# Side-chain swaps in a minibinder against a DUF3052 domain

An arginine projects from a helix of the bacterial DUF3052 domain-containing protein, with acidic residues around it and a nonpolar patch nearby. That surface was the target of an 88-residue minibinder. Nothing was measured in the laboratory: all structures were predicted, and each effect was judged from the computed interface.

Target sequence: MPKPAGYSGKPLWQKLGLKPGMSCLPLNSPGPYQALVDGAQDIDFVEKGPADLVHLFCPLRADLEAGIGPALAHVSPGGMLWVSWPKKSSALFRDLTEDMLREIILPTGWVDVKVCAVDSDWSGLKFLRRKTR

Starting binder sequence: DYEGLTIEELMERVEAEAKKEGLSEEERARMRAYIYRMKRRYFRYFLGKGYSEAYVEELIKAKLAYLEEFLENGEDVDFDEEEEEEEQ

Predicted structure:
């Protein structure tokens, strides 16, 4: 039984958790990030942290390994990290999988809480600091 | 404080919170299916990588604690969002 479109038809900015008054730091975005989140209102897009939402794009496992530490350092207290990687169905796919994101990131004391498609080529996984850390 | 709870106890709390927040039986069934898929995925992947069962249990508990919080706060939760296929 398919779910009503309302659950799956939300704009990307809403799925990401962007809300008015938040700061947002995209890192390594493959194109204009504000186009991906078109419709978001009152967002402060910054070029360095701290930011309430940091969105790191990683084409390769090596990009994630190099980028995750700096990305986490940019997240404000109580903020969120989204990490995006190419879908297996995309011509952009190389070697980075969803489970590898968990393998690399979960030991840092963060936990994945949500998945969504960003566009036809990119998936996203949301991370928050573990509550006990 | 979820650290003293079992995964099953946390799943019961999540179910109760979903009920309190008005999720239908169909929505709660999808939530339970999502939880089981994610539990299986964590165990299969991380045990296969040599992590201890206790380590994996703590990760799953942390994730369930956030799910309970999201439901409690009335945050929109989509259990049918696209996921990559599980690796064997």
């Amino acid at each position: 039984m398919p779910k009503p479109a309302g659950y799956s038809g939300k704009p990307l900015w809403q799925k990401l958790g962007l809300k008015p008054g938040m700061s947002c730091l995209p890192l390594n975005s493959p194109g204009p990030y504000q186009a991906l989140v078109d419709g978001a209102q009152d967002i402060d897009f910054v070029e360095k942290g701290p930011a309430d939402l940091v969105h790191l794009f990683c084409p390769l496992r090596a990009d994630l390994e190099a980028g995750i530490g700096p990305a986490l350092a940019h997240v404000s207290p109580g903020g969120m990290l989204w990490v995006s990687w190419p879908k297996k169905s995309s011509a952009l796919f190389r070697d980075l999988t969803e489970d590898m994101l968990r393998e690399i990131i979960l030991p840092t004391g963060w936990v994945d809480v949500k998945v969504c498609a960003v566009d036809s080529d990119w998936s996203g996984l949301k991370f928050l600091r573990r509550k006990t850390r | 404080d979820y650290e003293g709870l079992t995964i099953e106890e946390l799943m019961e709390r999540v179910e109760a919170e979903a009920k309190k927040e008005g999720l239908s039986e169909e929505e709660r069934a999808r939530m339970r299916a999502y939880i089981y898929r994610m539990k299986r995925r964590y165990f299969r992947y991380f045990l296969g990588k040599g992590y201890s069962e206790a380590y994996v249990e703590e990760l799953i508990k942390a994730k369930l604690a956030y799910l309970e919080e999201f439901l409690e706060n009335g945050e929109d939760v989509d259990f049918d969002e696209e996921e990559e296929e599980e690796e064997q």

The binder's second helix lay against the target helix bearing this arginine, Arg102. Its third helix covered target Val111, Val113 and Leu128, and its acidic tail ran toward target Trp85 and Lys88. Each trial was compared with the best design so far, called the template. All swaps were in the binder.

## Trial 1: Phe46→Tyr and Glu85→Arg

Predicted binding, given Phe46→Tyr and Glu85→Arg, dropped. In the second helix, Phe46 had rested on target Arg102, Glu103 and Leu106, whereas tyrosine kept only Leu106. Arg85 in the tail gained a salt bridge to target Glu98, but the binder shifted position. The added hydroxyl may have fitted poorly, although either swap could have been responsible. Neither was kept.

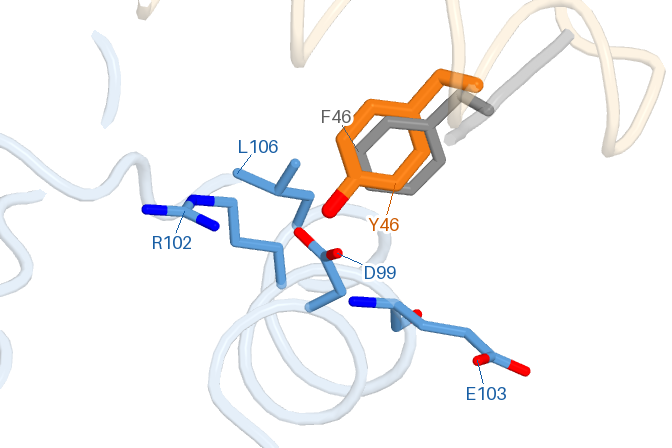
Phe46→Tyr beside target Arg102, Glu103 and Leu106, with the old side chain gray, the new one orange and target residues blue. Each close-up shows one of several predicted models, with close polar atoms joined by dashes; the text counts only contacts that most of the models share.

## Trial 2: Lys63→Arg and Glu85→Asp

In silico, Lys63→Arg with Glu85→Asp raised affinity for the target. In the third helix, arginine preserved the salt bridge to target Asp112 and packed against that residue, giving up a hydrogen bond to its backbone. The flat guanidinium group plausibly suited the carboxylate. Asp85 made a main-chain hydrogen bond to target Lys88, which Glu85 had only grazed. Both swaps entered the template.

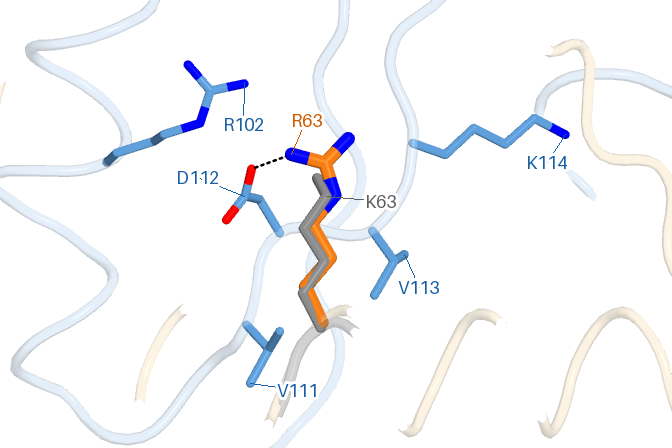
Lys63→Arg near target Arg102, Asp112 and Val113.

## Trial 3: Arg41→Leu and Glu84→His

With Arg41→Leu and Glu84→His, engagement of the target was predicted to be severely impaired. Leucine could not replace the second helix's salt bridges to target Glu98 and Asp99. Histidine lost the tail's hydrogen bonds to target Trp85, Lys88 and Glu98, and the binder moved. Polar anchors thus disappeared at both positions, leaving their shares of the loss unresolved. The template stood.

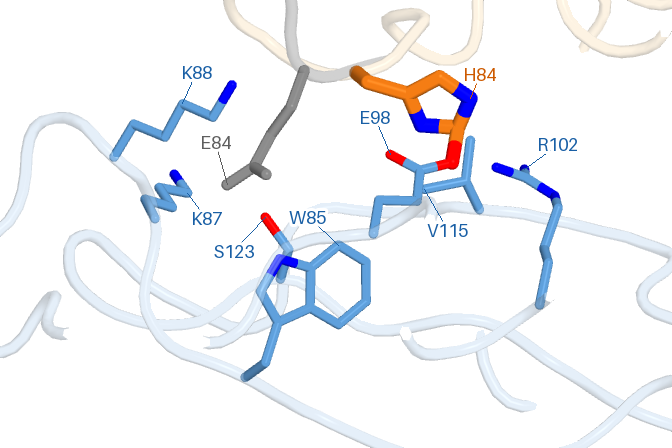
Glu84→His among target Trp85, Lys88 and Glu98.

## Trial 4: Glu3→Asp and Tyr66→Phe

Glu3→Asp and Tyr66→Phe rendered the modelled binder less potent at binding. In the third helix, phenylalanine still covered target Val111, Val113, Leu128 and Lys131, but had no hydroxyl to bond with the backbone of target Arg129. Near the N-terminus, the shorter Asp3 lost touch with target Arg133. The missing hydrogen bond was a plausible but unproven cause, and the pair was discarded.

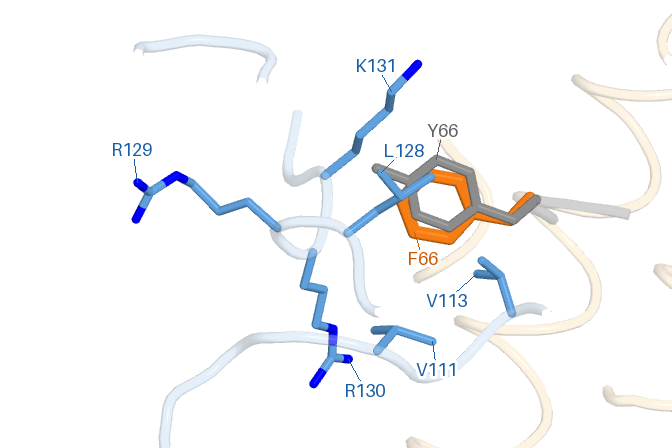
Tyr66→Phe against target Val111, Val113, Leu128 and Arg129.

## Trial 5: Arg63→Lys and Glu86→Asp

Given Arg63→Lys and Glu86→Asp, computed binding fell. Lysine retained the salt bridge to target Asp112 but not the packing against it, while the tail swap removed only a marginal contact with target Asp99. Together with trial 2, this suggested that arginine's shape mattered beyond its charge. The template kept Arg63 and Glu86.

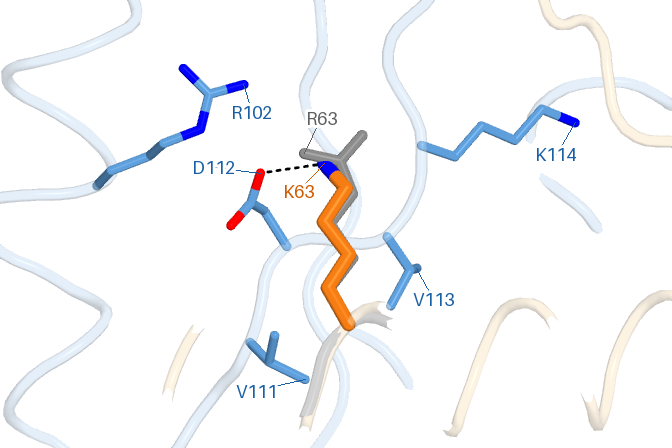
Arg63→Lys near target Arg102, Asp112 and Val113.

## Trial 6: Glu86→Asp and Glu87→Asp

In silico, Glu86→Asp and Glu87→Asp left affinity essentially unaltered. Position 86 stayed at the fringe of the interface, and Asp87 lost the hydrogen bond and packing that glutamate had made with target Thr97. The tolerance of Asp86 here pointed further to Lys63 as the liability in trial 5. Neither swap was adopted.

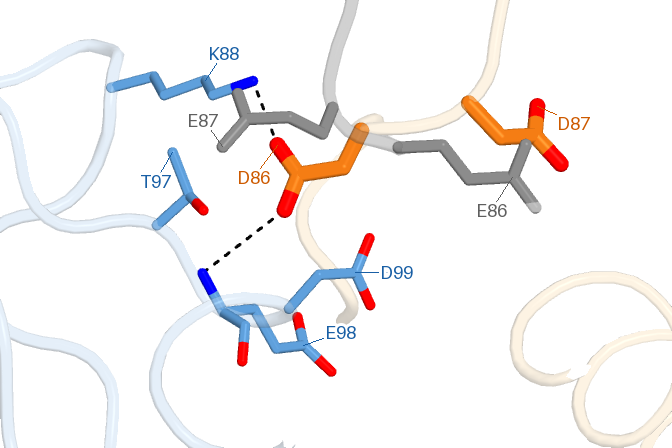
Glu86→Asp and Glu87→Asp near target Lys88, Thr97 and Asp99, with the old binder laid onto the new pose.

## Trial 7: Glu81→His and Glu83→Ile

When the binder took on Glu81→His and Glu83→Ile, its predicted engagement was impaired. His81 still touched target Val115 but lost a hydrogen bond to the backbone of target Ala117. Glu83 had formed a salt bridge with target Arg102, whereas isoleucine found no stable partner. This stretch of tail may have needed a carboxylate, so far as a double swap could show. The template was unchanged.

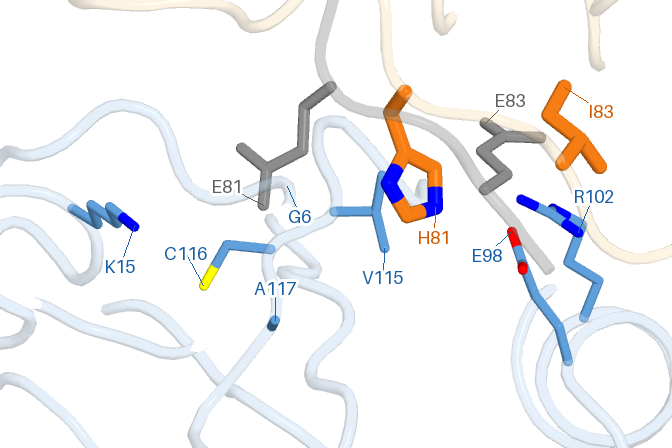
Glu81→His and Glu83→Ile near target Arg102, Val115 and Ala117.

## Trial 8: Leu59→Ile and Glu87→Asp

Leu59→Ile and Glu87→Asp made the binder more potent at binding in the prediction. In the third helix, isoleucine sat on target Leu106 as leucine had. Asp87 held target Thr97 and added a salt bridge to target Lys88, while binder Tyr42 gained a hydrogen bond to target Arg102. Because Asp87 had brought no gain in trial 6, the β-branched isoleucine may have helped seat the helix, though its own contacts did not show how. Both swaps were carried forward.

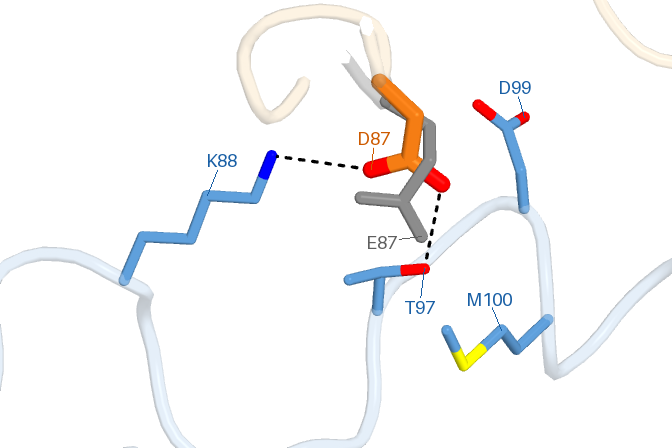
Glu87→Asp beside target Lys88 and Thr97.

## Trial 9: Glu3→Leu and Leu71→Ile

Predicted binding with Glu3→Leu and Leu71→Ile stayed level. Leucine gave up salt bridges to target Arg130 and Arg133, while neighboring binder Tyr2 picked up contacts with the same target segment. Position 71, in the third helix, made no steady contact before or after. The N-terminal ion pairs appeared dispensable, perhaps because they were exposed to water. The template was retained.

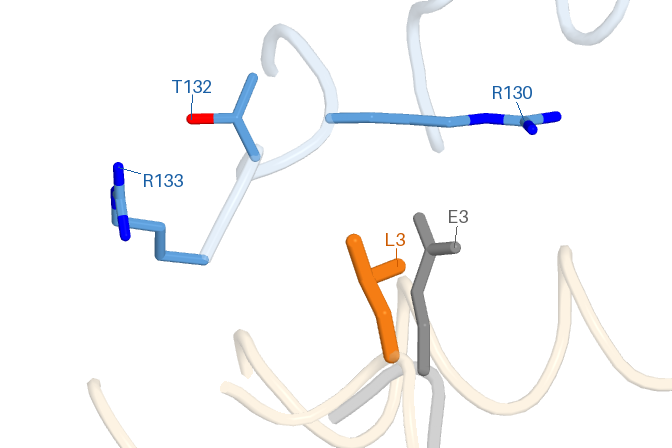
Glu3→Leu near target Arg130, Thr132 and Arg133.

## Trial 10: Gly4→Asp and Tyr55→Trp

In silico, Gly4→Asp and Tyr55→Trp had little effect on affinity. Position 4 remained clear of the target. In the third helix, the larger indole packed on target Leu106 and Pro107, which tyrosine had only brushed. Losses elsewhere, including the bond from binder Tyr42 to target Arg102, may have offset the added nonpolar contact. The swaps were not kept.

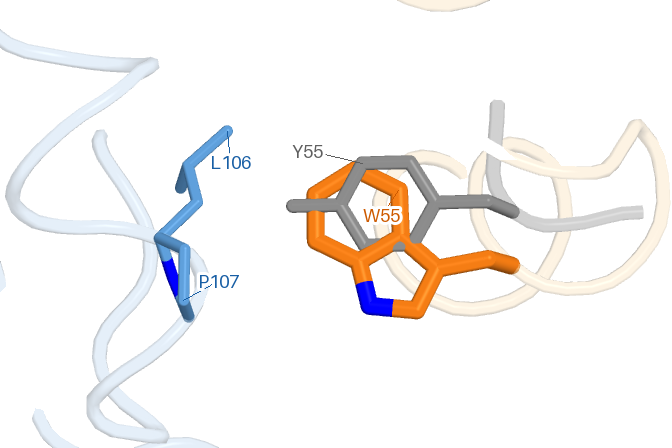
Tyr55→Trp beside target Leu106 and Pro107.

## Trial 11: Glu3→Leu and Phe43→Met

With Glu3→Leu and Phe43→Met, modelled engagement was preserved. The salt bridges to target Arg130 and Arg133 again vanished without evident cost, which made Phe66 the likelier cause of the decline in trial 4. Neither side chain at position 43, in the second helix, made lasting contact with the target. The template stayed as it was.

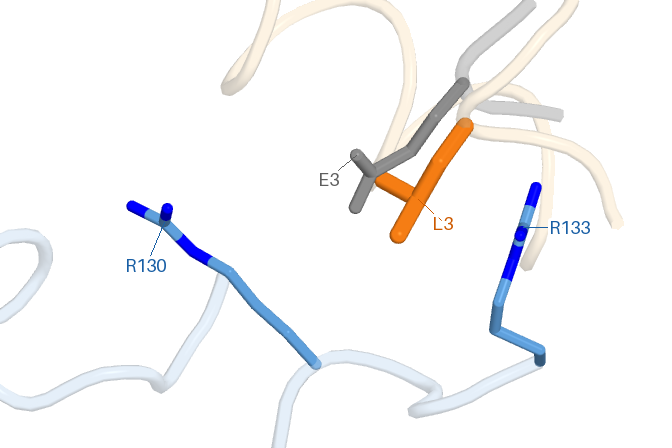
Glu3→Leu near target Arg130 and Arg133.

## Trial 12: Leu71→Ile and Glu81→Ala

Leu71→Ile and Glu81→Ala rendered the binder neither more nor less potent in the model. Position 71 again lay outside the interface. Alanine lost the hydrogen bond to the backbone of target Val115, but binder Glu75 paired with target Lys114 and Lys126, possibly in compensation. Glu81 thus seemed replaceable, implicating Ile83 or histidine itself in trial 7. Neither swap was retained.

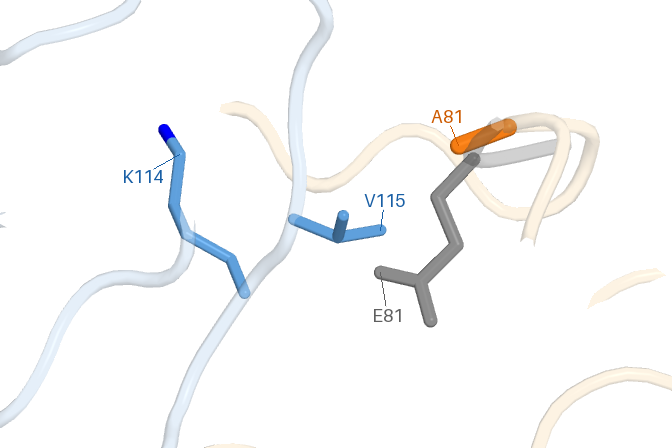
Glu81→Ala near target Lys114 and Val115.

## Trial 13: Asp76→Glu and Glu86→Asp

Given Asp76→Glu and Glu86→Asp, computed binding held steady. The longer acid at loop position 76 maintained both packing and a salt bridge with target Lys10, as might be expected of flexible partners. Asp86 lay near the like charge of target Asp99 without apparent penalty. The template did not change.

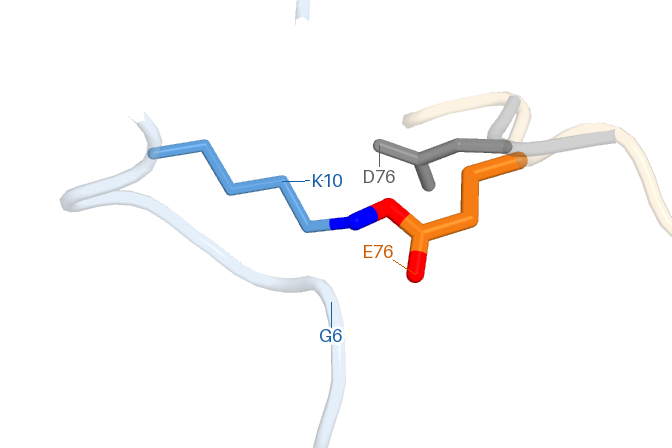
Asp76→Glu beside target Lys10.

## Trial 14: Phe46→Trp and Glu82→Arg

In silico, Phe46→Trp and Glu82→Arg lowered affinity. Tryptophan reached target Leu106 as well as Arg102 and Glu103, but binder Arg41 lost its salt bridge to target Glu98, and binder Tyr42 its bond to Arg102. Arg82 dropped glutamate's faint contacts, including one with target Lys87. As in trial 1, a larger ring may have unsettled the second helix, but both trials also put arginine in the acidic tail. The pair was rejected.

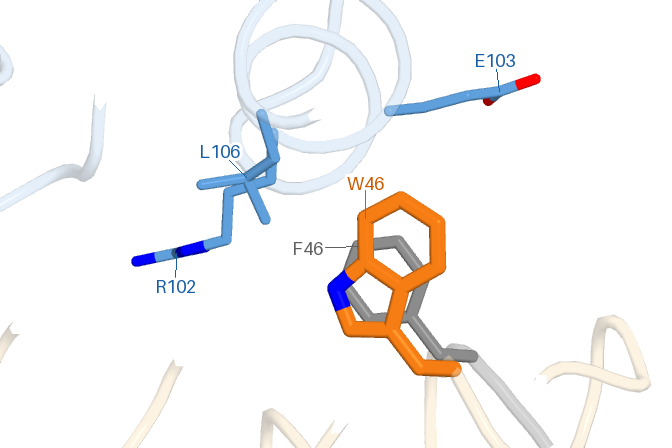
Phe46→Trp against target Arg102, Glu103 and Leu106.

## Trial 15: Arg41→Tyr and Ala62→Gly

When the binder took on Arg41→Tyr and Ala62→Gly, its predicted engagement was greatly impaired. Tyrosine lay against target Asp99 and Arg102 but could not form arginine's salt bridges, and the binder shifted. Glycine lost contact with target Val111 and may have loosened the third helix. The resemblance to trial 3 supported a need for positive charge at position 41, without isolating it. The template stood.

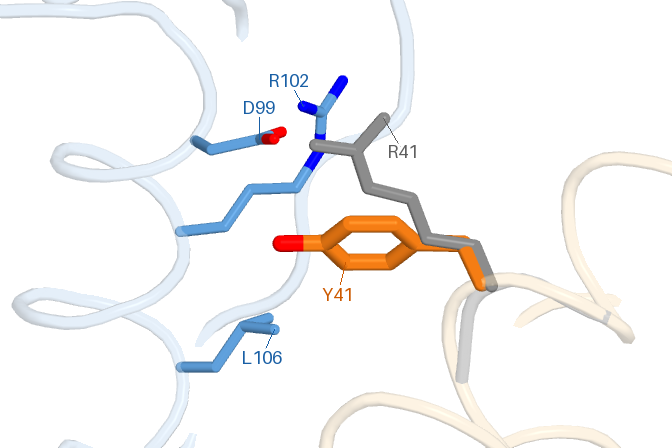
Arg41→Tyr near target Asp99 and Arg102, with the old binder laid onto the new pose.

## Trial 16: Asp85→Glu and Asp87→Glu

Asp85→Glu and Asp87→Glu left the binder about as potent at binding in the prediction. Both reversions lost their contacts, with target Lys88 at position 85 and with target Lys88 and Thr97 at position 87. Their neutrality suggested that the earlier gains had come mainly from Arg63 and Ile59. The template kept its aspartates.

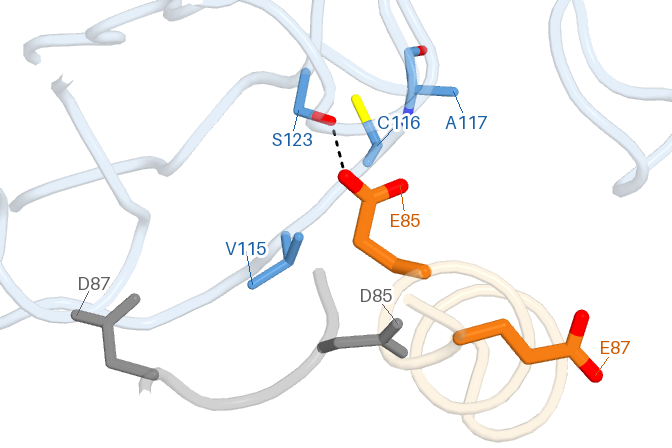
Asp85→Glu and Asp87→Glu, with target Val115, Ala117 and Ser123 drawn and the old binder laid onto the new pose.

## Trial 17: Glu69→Val and Asp76→Glu

Modelled binding, given Glu69→Val and Asp76→Glu, stayed level. In the third helix, valine exchanged a salt bridge with target Lys131 for packing against it, which lysine's long aliphatic stem permits. Glu76 again paired with target Lys10. Neither swap was taken up.

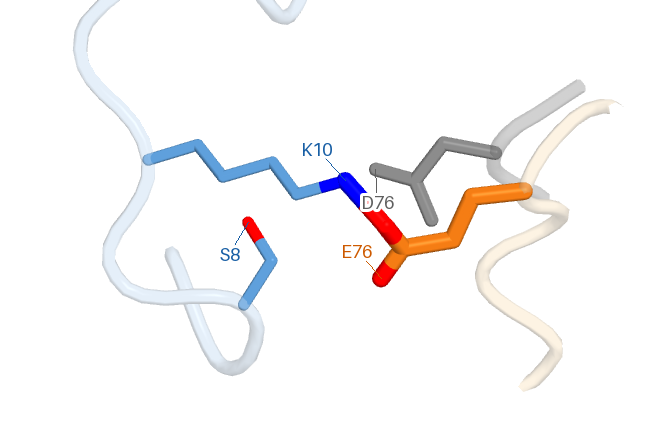
Asp76→Glu near target Ser8 and Lys10.

## Trial 18: Ala62→Gln and Tyr66→Trp

In silico, Ala62→Gln and Tyr66→Trp reduced affinity. Glutamine added contact with target Arg130 and a hydrogen bond to the backbone of target Lys131. Tryptophan still bonded to the backbone of target Arg129 but left target Val111, and binder Arg63 no longer packed on target Asp112. Enlarging residues a helical turn apart may have crowded this patch. Both swaps were discarded.

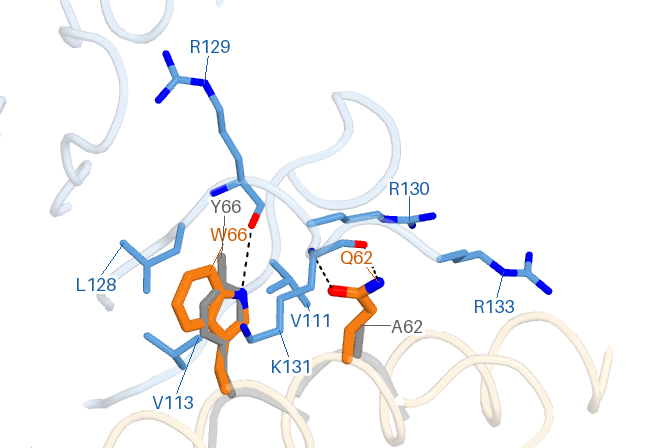
Ala62→Gln and Tyr66→Trp near target Val111, Arg129, Arg130 and Lys131.

## Trial 19: Tyr34→Leu and Tyr55→Arg

With Tyr34→Leu and Tyr55→Arg, engagement was predicted to be sharply impaired. Tyr34, in the second helix, had only skimmed target Val113, and Tyr55 target Leu106 and Pro107; neither replacement made steady contact. Such small direct losses did not explain the size of the effect. The rings may have supported the binder's own fold, since binder Tyr45 and Glu84 also lost contacts. The template was retained.

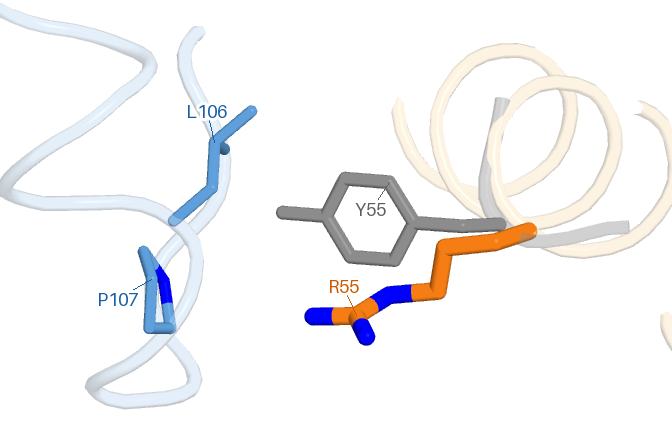
Tyr55→Arg near target Leu106 and Pro107.

## The final design

The best design was that of trial 8, carrying Leu59→Ile, Lys63→Arg, Glu85→Asp and Glu87→Asp. It was predicted to bind far better than the starting design, and its interface was modelled with confidence.

Final binder sequence: DYEGLTIEELMERVEAEAKKEGLSEEERARMRAYIYRMKRRYFRYFLGKGYSEAYVEEIIKARLAYLEEFLENGEDVDFDEEEEDEDQ

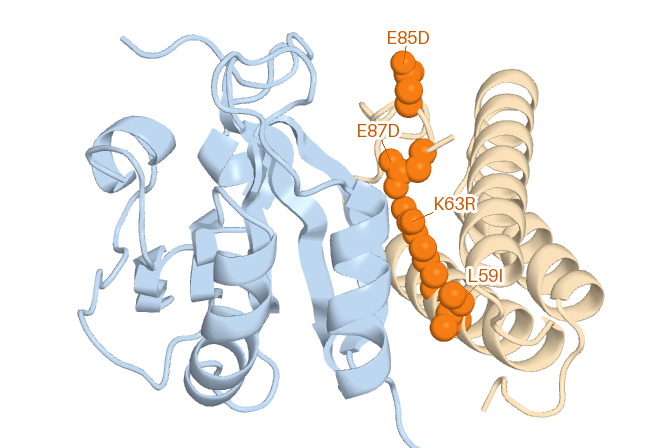
The final complex, with the target pale blue, the binder pale orange and side chains that differ from the start as orange spheres.

## What the target wants from a binder

Because the swaps came in pairs, preferences at single positions remained inferences. The predictions favored arginine at binder position 41, facing target Glu98 and Asp99, and at position 63, facing target Asp112. They favored closely fitted nonpolar groups alongside: Phe46 on the target helix, Ile59 on target Leu106 and Ala62 on target Val111. Tyr66 combined a ring for the nonpolar patch with a hydroxyl for the backbone of target Arg129. Binder Tyr42, Tyr45 and Phe70 also lined the interface but were never varied.

In the tail, the predictions favored keeping Glu83 and Glu84, whereas either acid served at positions 76 and 85 to 87. The peripheral salt bridges of binder Glu3 and Glu69 appeared optional. Changes to avoid were those that accompanied weaker predicted binding: removing the charge at 41, enlarging the ring at 46, replacing Ala62 or Tyr66, putting arginine in the tail, and losing the aromatic rings at 34 and 55 together.